# Antibody variants against ATPase P

Target, ATPase P from Betaproteobacteria: MTVCEFGIIGMRDEQCLRTVTNAIQDLPGITHVEITLASGRATIEFGTFVSEADIRQAVEDAGFATE

Starting Fv, numbered sequentially along each chain: VH: EVQLLESGGGLEQPGGSLRLSCVVSGFTFNAPRLNWVRQAPGKGLEWVAIILDGSGRTYHADSVKGRFTISRDDSKNTLFLQMNNLRAEDTAVYYCTTEFRITRSQEQYFWGQGTLVTVSS VL: DIVMTQSPLSLPVSPGEPASISCRSTQSFTGSTNIYIDWYLQKPGQSPQLLIYLASKRYSGVPDRFSGSGSGTYFTLKISRVEAEDFGVYYCVQTLEAPWTFGQGTKLEIK

Predicted structure:
């Protein structure tokens, strides 16, 4: 299993957090998603068939920038 | 209704080649991943290969790496398995399978009926 | 590779009785939000059919007598009351890491 960490910009409330979390969890192969709304910090665990690039793209497709 | 139909199986000699096809019909969504899974007569299931949507990344089981190549032609909704340098242990029914997630609580899985590959001298 | 080991390999059961099949992995899924362990039934002469995905979710159209559970390295498929159409070979599979790995199969057969 692989872990990545990155920042998410633009989450303003619990609805934004829910939207981003759902977008990441819809990827097949995500095993853990931890996102702190206050910091924008994401920690994601995943398997072979998904990449950090895929995860970042899912966040951006949901309307939020990554850093 | 989604259907998967495999073809291209048959009898080959060791060292020979076959190309399997799987035509996907009834799709209203892009398939994110397509797989080949095989089953030797009287044996269990063995994963062979996967091809992912988008980048077209592929992974192959070690037992077939360098000999088999998975590919897809999205314009024809067709999945392929090019099988080169065939061995007796490649004798199996080959299934194509696909998986989607429609919602977090709903996924769709489809399996074809299989096509038999026999490798013998 | 993650090895999936099923037990038992053969399970004689009379219709109407419960059945329980286990699957053990060499890699722990402890702490995972999604657990990519699936259960399939293969009836004689047929393609495998999905019963349970994500360790515990019943696939569409699967009767509620089937349930899946487990975490860490130990997973269980249970049938509360075996019906005639339930006989066949059951497989667990992990689909998280390449290669996918199946258990050896458990043949559910009439006692």
């Amino acid at each position: 299993m692989t872990v990545c960490e990155f920042g998410i910009i633009g989450m303003r409330d619990e609805q934004c957090l829910r939207t981003v979390t759902n977008a990441i969890q819809d990827l097949p192969g995500i095993t853990h998603v931890e996102i702190t709304l206050a910091s924008g910090r994401a920690t994601i665990e995943f398997g072979t068939f998904v990449s950090e690039a895929d995860i970042r793209q899912a966040v951006e497709d949901a309307g939020f920038a990554t850093e | 209704e989604v259907q998967l139909l495999e073809s291209g199986g048959g009898l080959e000699q060791p060292g020979g080649s076959l190309r399997l096809s799987c035509v996907v019909s009834g799709f209203t969504f892009n398939a994110p991943r397509l797989n080949w899974v095989r089953q030797a007569p009287g044996k269990g299931l063995e994963w062979v290969a996967i091809i992912l949507d988008g980048s077209g990344r592929t992974y192959h089981a070690d037992s077939v790496k360098g000999r088999f190549t998975i590919s897809r032609d999205d314009s024809k909704n067709t999945l392929f398995l090019q099988m080169n340098n065939l061995r007796a242990e490649d004798t199996a029914v080959y299934y194509c399978t696909t998986e989607f997630r429609i919602t977090r609580s709903q996924e769709q899985y489809f399996w074809g009926q299989g096509t038999l590959v026999t490798v013998s001298s | 590779d993650i090895v999936m080991t099923q037990s038992p390999l053969s399970l004689p059961v009379s219709p109407g009785e419960p059945a329980s099949i286990s699957c053990r992995s060499t890699q722990s899924f402890t702490g995972s939000t999604n657990i990519y362990i699936d259960w399939y039934l293969q009836k004689p002469g047929q393609s495998p059919q999905l019963l349970i995905y994500l360790a515990s979710k019943r696939y569409s159209g699967v009767p509620d007598r089937f349930s899946g559970s487990g975490s860490g390295t130990y997973f269980t498929l249970k049938i509360s009351r075996v019906e005639a159409e339930d006989f066949g070979v059951y497989y667990c599979v992990q689909t998280l890491e390449a290669p996918w790995t199946f258990g050896q199969g458990t043949k559910l057969e009439i006692k």

All structures and mutation effects come from computational assessment of the interface, not from experiments.

## Light-chain T33->D

Predicted affinity increases with T33->D in CDR-L1. Threonine offers only a backbone hydrogen bond to target T31. Aspartate keeps it and adds bonds to target Q25, H32 and the V33 backbone, suggesting that this polar patch suits a hydrogen-bond acceptor. This variant becomes the current lead.

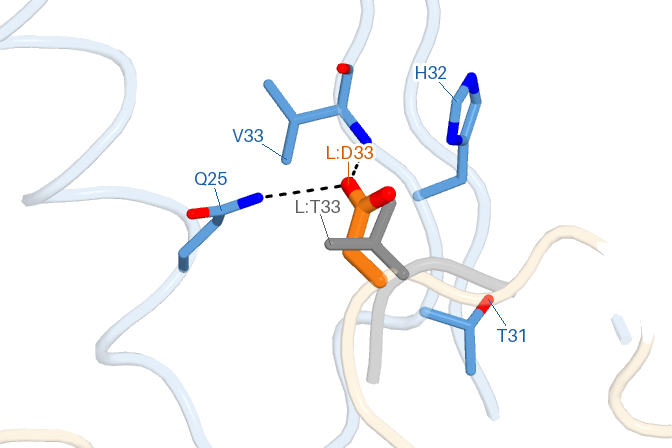
Light-chain T33->D near target Q25, T31, H32 and V33, with the old side chain gray, the new one orange and target residues blue. These views use one predicted model apiece and draw its polar contacts as dashes; the description keeps to bonds found in a majority of the models.

## Heavy-chain R101->L, light-chain G31->L and L96->Y

This variant scores far below the current lead and has no reliable pose. In the lead, heavy-chain R101 (CDR-H3) bonds to the target's D26 and L27 backbone, which leucine's side chain cannot do. Light-chain G31 grazes the target, while L96 (CDR-L3) nestles among target M1, G29, T31 and G47, where tyrosine may be too bulky.

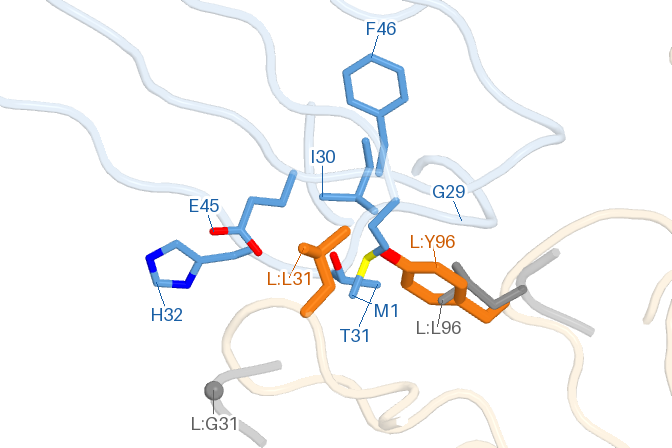
Light-chain L96->Y and G31->L, overlaid on the earlier pose, near target M1 and G29 through H32.

## Heavy-chain L52->K, R57->Y and E99->W

Computed binding goes down with these mutations. In CDR-H2, L52 had covered target F49, and R57 had bound the F49 backbone and formed a salt bridge with target D54. None of the new residues makes lasting contact, and the pose shifts. Losing both hydrophobic cover and charge pairing is a plausible cause.

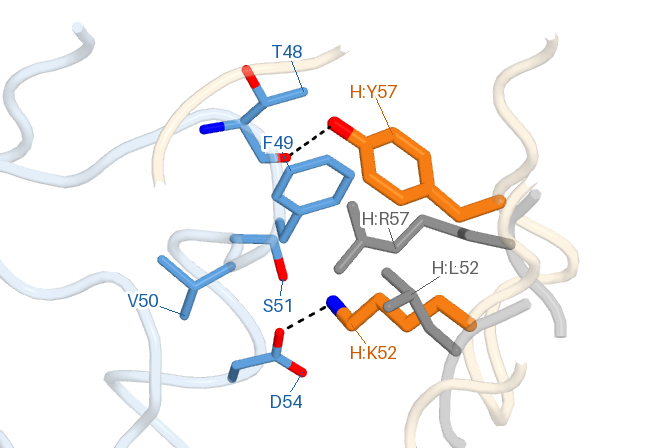
Heavy-chain R57->Y and L52->K near target F49 and D54.

## Heavy-chain G54->K and I102->G, light-chain Y36->W

The combination outperforms the current lead in silico and replaces it. Heavy-chain K54 (CDR-H2) gains a salt bridge to target D61, and G102 (CDR-H3) brushes target D26, where isoleucine made no stable contact. Light-chain W36 (CDR-L1) still lies against target P28 and G29 and bonds to the I30 backbone, but lacks tyrosine's bond to G29. Their separate contributions are unknown.

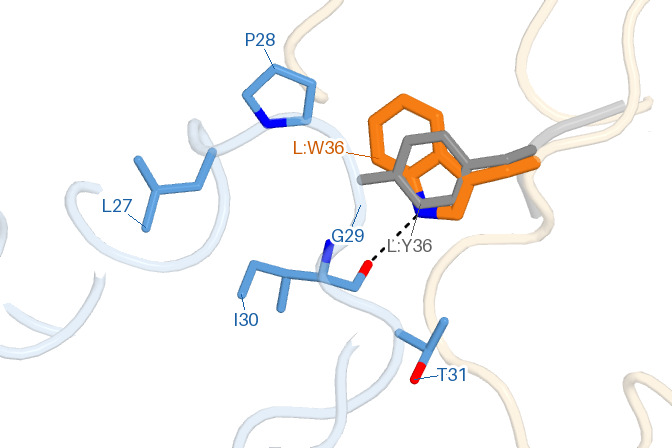
Light-chain Y36->W beside target L27 through T31.

## Heavy-chain G102->S and S105->A, light-chain L96->I

Predicted binding is much weaker here. Light-chain I96 keeps leucine's contacts, and the CDR-H3 replacements engage the target as little as before. Heavy-chain R104 leaves target N22 and light-chain E97 stops resting on target G47, but these small changes hardly explain the drop.

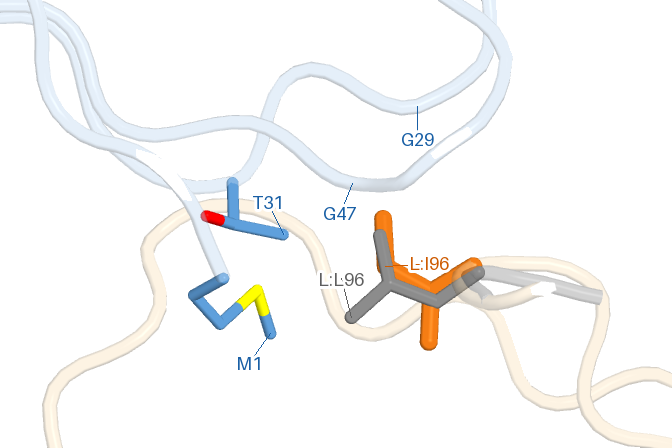
Light-chain L96->I among target M1, G29, T31 and G47.

## Heavy-chain P32->W

With P32->W in CDR-H1, predicted affinity is essentially unchanged. Tryptophan reaches target P28, which proline did not. Aromatic rings often pack well against proline, but this contact alone brings no clear benefit, and the current lead stays.

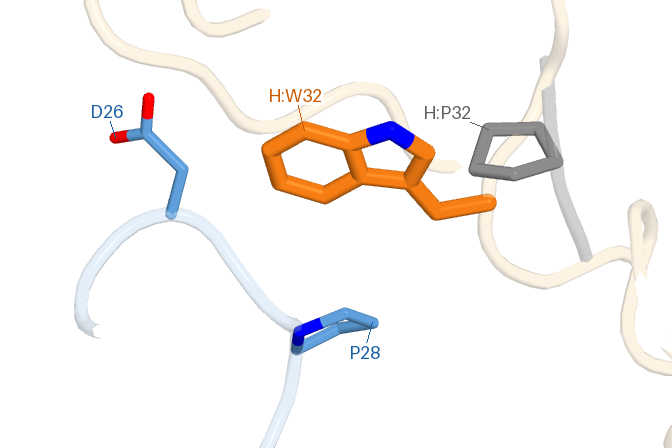
Heavy-chain P32->W near target D26 and P28.

## Light-chain D33->T

Reverting with D33->T sends computed binding sharply down. The backbone bond to target T31 survives, but the bonds to target H32 and V33 disappear. This single mutation supports the value of aspartate's side chain here.

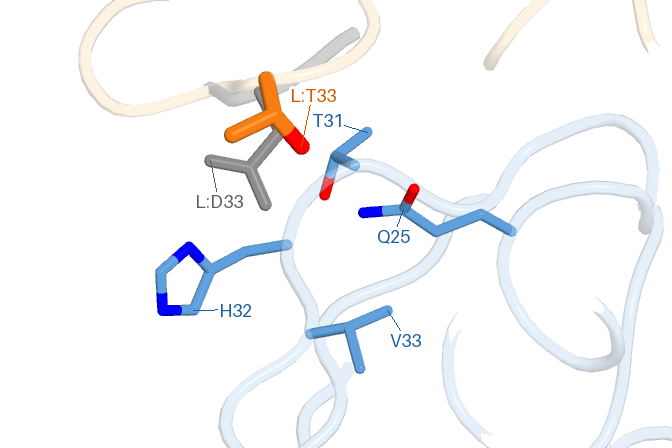
Light-chain D33->T near target Q25, T31, H32 and V33.

## Heavy-chain R33->Y and G102->I, light-chain W36->Y

This variant underperforms the current lead in silico by a wide margin. Heavy-chain R33 (CDR-H1) had touched target P28 and F49; tyrosine reaches only P28. Heavy-chain I102 loses the faint contact with target D26, and light-chain Y36 leaves target P28, bonding to the G29 backbone instead of I30. Thinner packing around this loop may contribute.

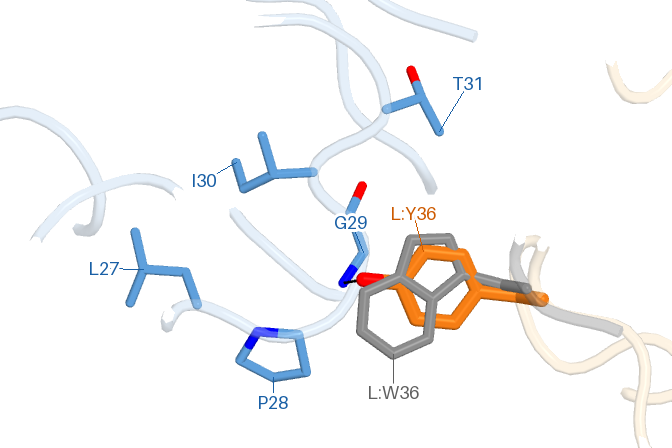
Light-chain W36->Y beside target L27 through T31.

## Heavy-chain P32->W and D53->T, light-chain F29->Y

Predicted binding is stronger, making this the current lead. Heavy-chain W32 now lies against target L27 as well as P28. Light-chain Y29 (CDR-L1) reaches target M1, as phenylalanine did not, and light-chain Q27 joins it. Heavy-chain position 53 makes no lasting contact either way. Since P32->W alone was neutral, the gain probably requires at least one of the other mutations.

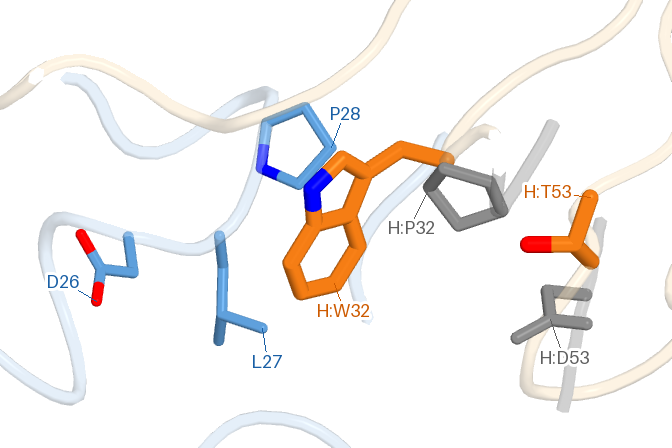
Heavy-chain P32->W and D53->T with target D26, L27 and P28.

## Heavy-chain G102->I, light-chain Q27->S and T95->V

Predicted affinity decreases steeply. The shorter light-chain S27 misses target M1, and heavy-chain I102 again loses touch with target D26. Light-chain position 95 skims target F49 either way. Hydrogen bonds from heavy-chain R57 to target F49 and light-chain N34 to target Q25 also vanish, so the cost may be spread across the interface.

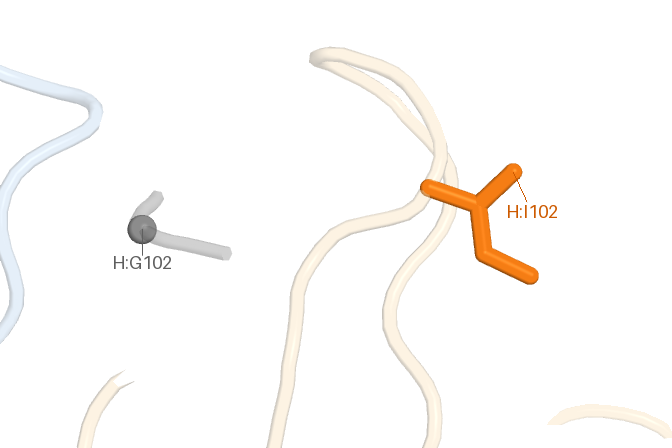
Heavy-chain G102->I, with the old binder overlaid on the new pose and no target residue near enough to draw.

## Light-chain N34->M

N34->M in CDR-L1 scores level with the current lead and is not carried forward. Methionine trades asparagine's hydrogen bonds to target Q25 and I30 for packing against them, keeping the backbone bond to target T31. Nonpolar contact apparently compensates for the lost bonds.

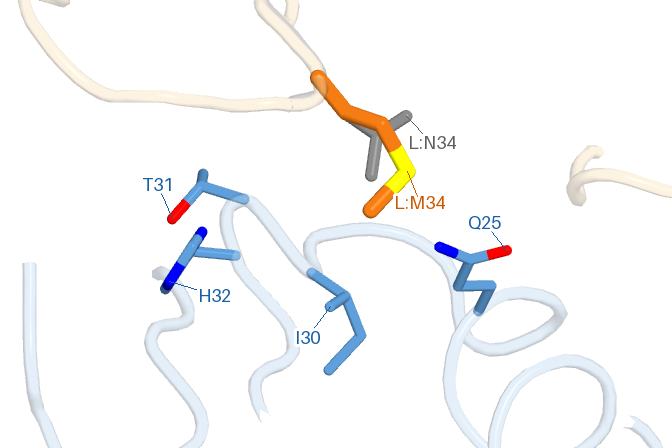
Light-chain N34->M near target Q25, I30, T31 and H32.

## Heavy-chain I50->A, light-chain S28->G and L96->N

Computed binding goes down substantially. Light-chain N96 bonds to the target's G29 backbone but gives up leucine's packing and its backbone bond to target T48, probably a poor exchange. Heavy-chain A50 (CDR-H2) still meets target F49 with a smaller side chain, and light-chain G28 loses a marginal contact with target M1.

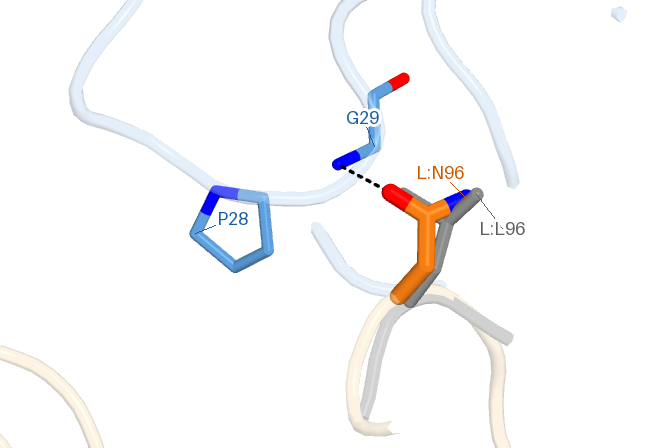
Light-chain L96->N near target P28 and G29, with the old binder overlaid on the new pose.

## Heavy-chain L52->I, light-chain Y29->F and D33->G

These mutations score well below the current lead. Heavy-chain I52 still packs against target F49, but light-chain F29 loses target M1. Light-chain G33 retains only the backbone bond to target T31, and neighboring N34 loses its bonds to target Q25 and I30. The result fits the earlier cost of removing aspartate, without isolating it.

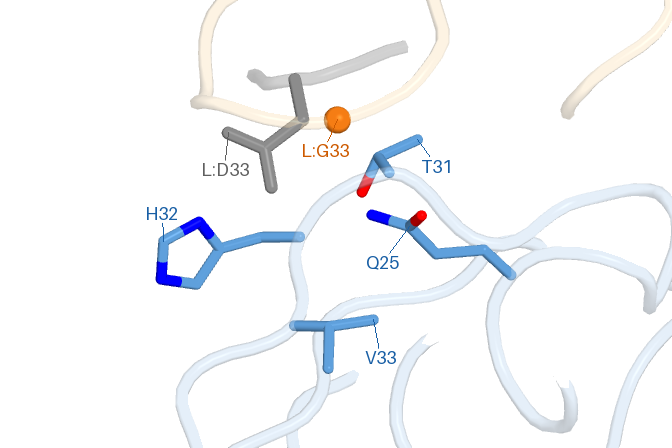
Light-chain D33->G near target Q25, T31, H32 and V33.

## Heavy-chain I50->L and R104->L, light-chain L96->W

Predicted binding is far weaker, and no dependable pose emerges. In the current lead, heavy-chain I50 contacts target F49, and R104 (CDR-H3) lies along target N22 and Q25, a polar surface less suited to leucine. Tryptophan may also overfill the site of light-chain L96.

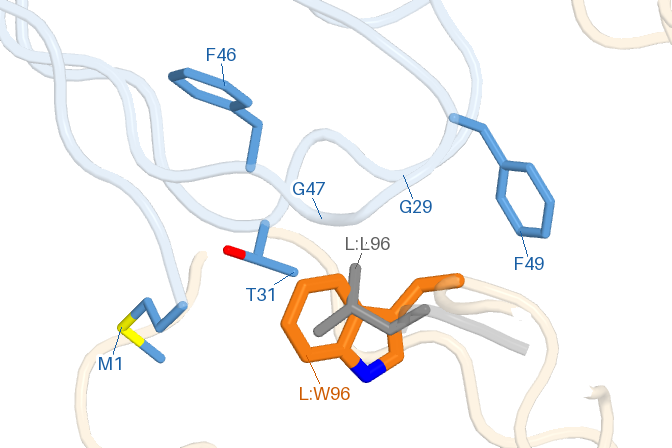
Light-chain L96->W with target M1, G29, T31, G47 and F49.

## Heavy-chain Y59->Q

Y59->Q in CDR-H2 causes a large decrease in predicted affinity. Tyrosine packs against target T48 and F49 and bonds to the T48 backbone, whereas glutamine only grazes T48. Heavy-chain R57 and light-chain E97 also lose hydrogen bonds to these residues, suggesting that the ring steadies the surrounding network.

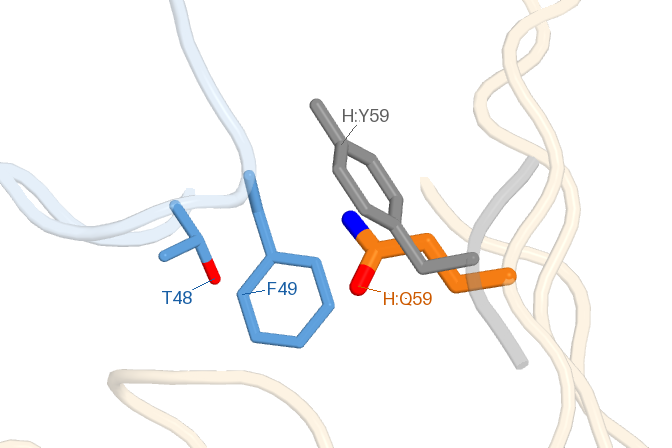
Heavy-chain Y59->Q beside target T48 and F49.

## Heavy-chain S55->E and Y59->R, light-chain E97->S

The variant falls far below the current lead in silico, with no trustworthy pose. It removes the heavy-chain Y59 ring and shortens light-chain E97 (CDR-L3), which had bonded to target M1 and T48. Heavy-chain S55 sat near target D54, where glutamate could be repelled.

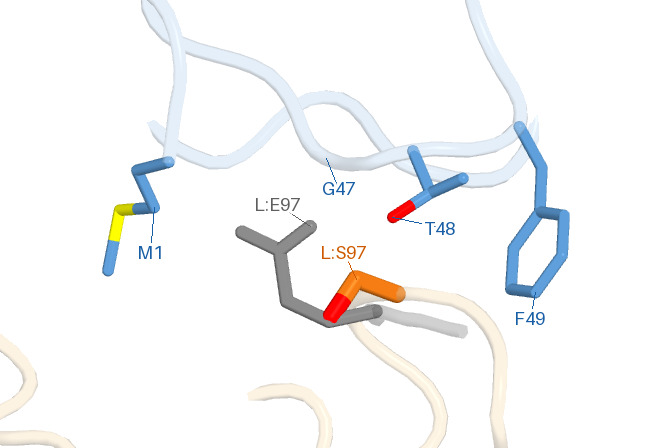
Light-chain E97->S, overlaid on the earlier pose, near target M1, G47, T48 and F49.

## Heavy-chain Y59->T, light-chain S32->D and W100->L

Computed binding goes down markedly. Heavy-chain T59 makes no stable contact, and R57 loses its salt bridge to target D54. Light-chain L100 still meets target F49. Light-chain D32, like serine, only brushes the target, while neighboring D33 loses its bonds to target T31 and H32 and approaches the like-charged target E45. Losing tyrosine probably contributes, given the Y59->Q result.

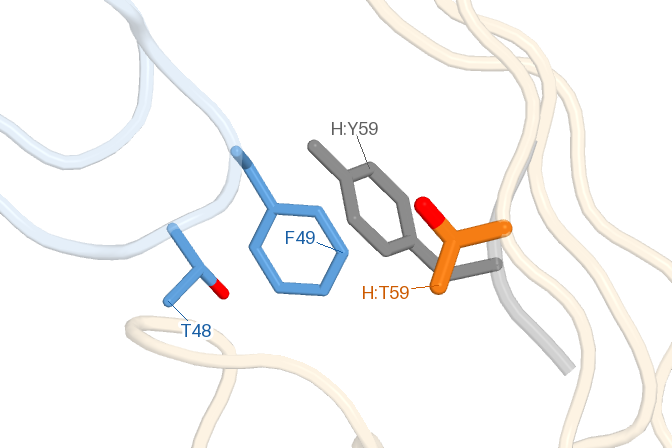
Heavy-chain Y59->T with target T48 and F49.

## What the predictions favor

The best design carries heavy-chain P32->W, D53->T, G54->K and I102->G with light-chain F29->Y, T33->D and Y36->W. It scores far above the start, with a confidently modelled interface.

Final sequence: VH: EVQLLESGGGLEQPGGSLRLSCVVSGFTFNAWRLNWVRQAPGKGLEWVAIILTKSGRTYHADSVKGRFTISRDDSKNTLFLQMNNLRAEDTAVYYCTTEFRGTRSQEQYFWGQGTLVTVSS VL: DIVMTQSPLSLPVSPGEPASISCRSTQSYTGSDNIWIDWYLQKPGQSPQLLIYLASKRYSGVPDRFSGSGSGTYFTLKISRVEAEDFGVYYCVQTLEAPWTFGQGTKLEIK

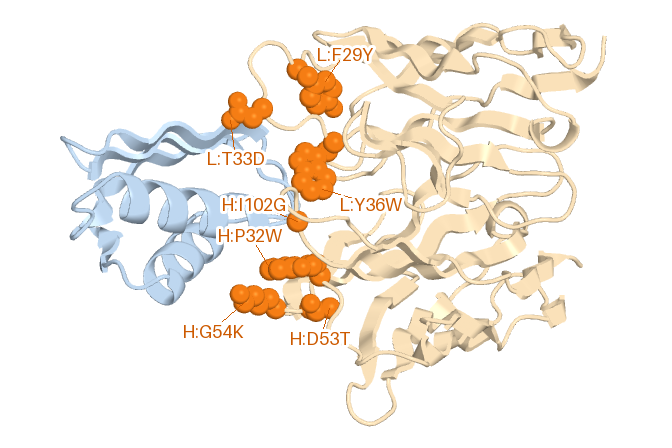
The final complex, with the target pale blue, the binder pale orange and side chains differing from the start as orange spheres.

Single mutations most clearly favor light-chain D33, accepting hydrogen bonds at target H32 and V33, and heavy-chain Y59, combining an aromatic ring with a hydrogen bond at target T48 and F49. Light-chain position 34 tolerates asparagine or methionine.

Combined mutations give less certain guidance. The predictions favor hydrophobic cover for target F49 (heavy-chain I50 and L52, light-chain W100), aromatics at target P28 and M1 (heavy-chain W32, light-chain W36 and Y29), and heavy-chain R57 opposite target D54. They also favor light-chain L96 and E97 beside target G47 and T48, and glycine at heavy-chain 102. The salt bridge from heavy-chain K54 does not persist in the final model.

Changes to avoid are removing the light-chain D33 carboxylate or the heavy-chain Y59 ring and, more tentatively, replacing light-chain L96 or adding acidic residues near target D54 and E45.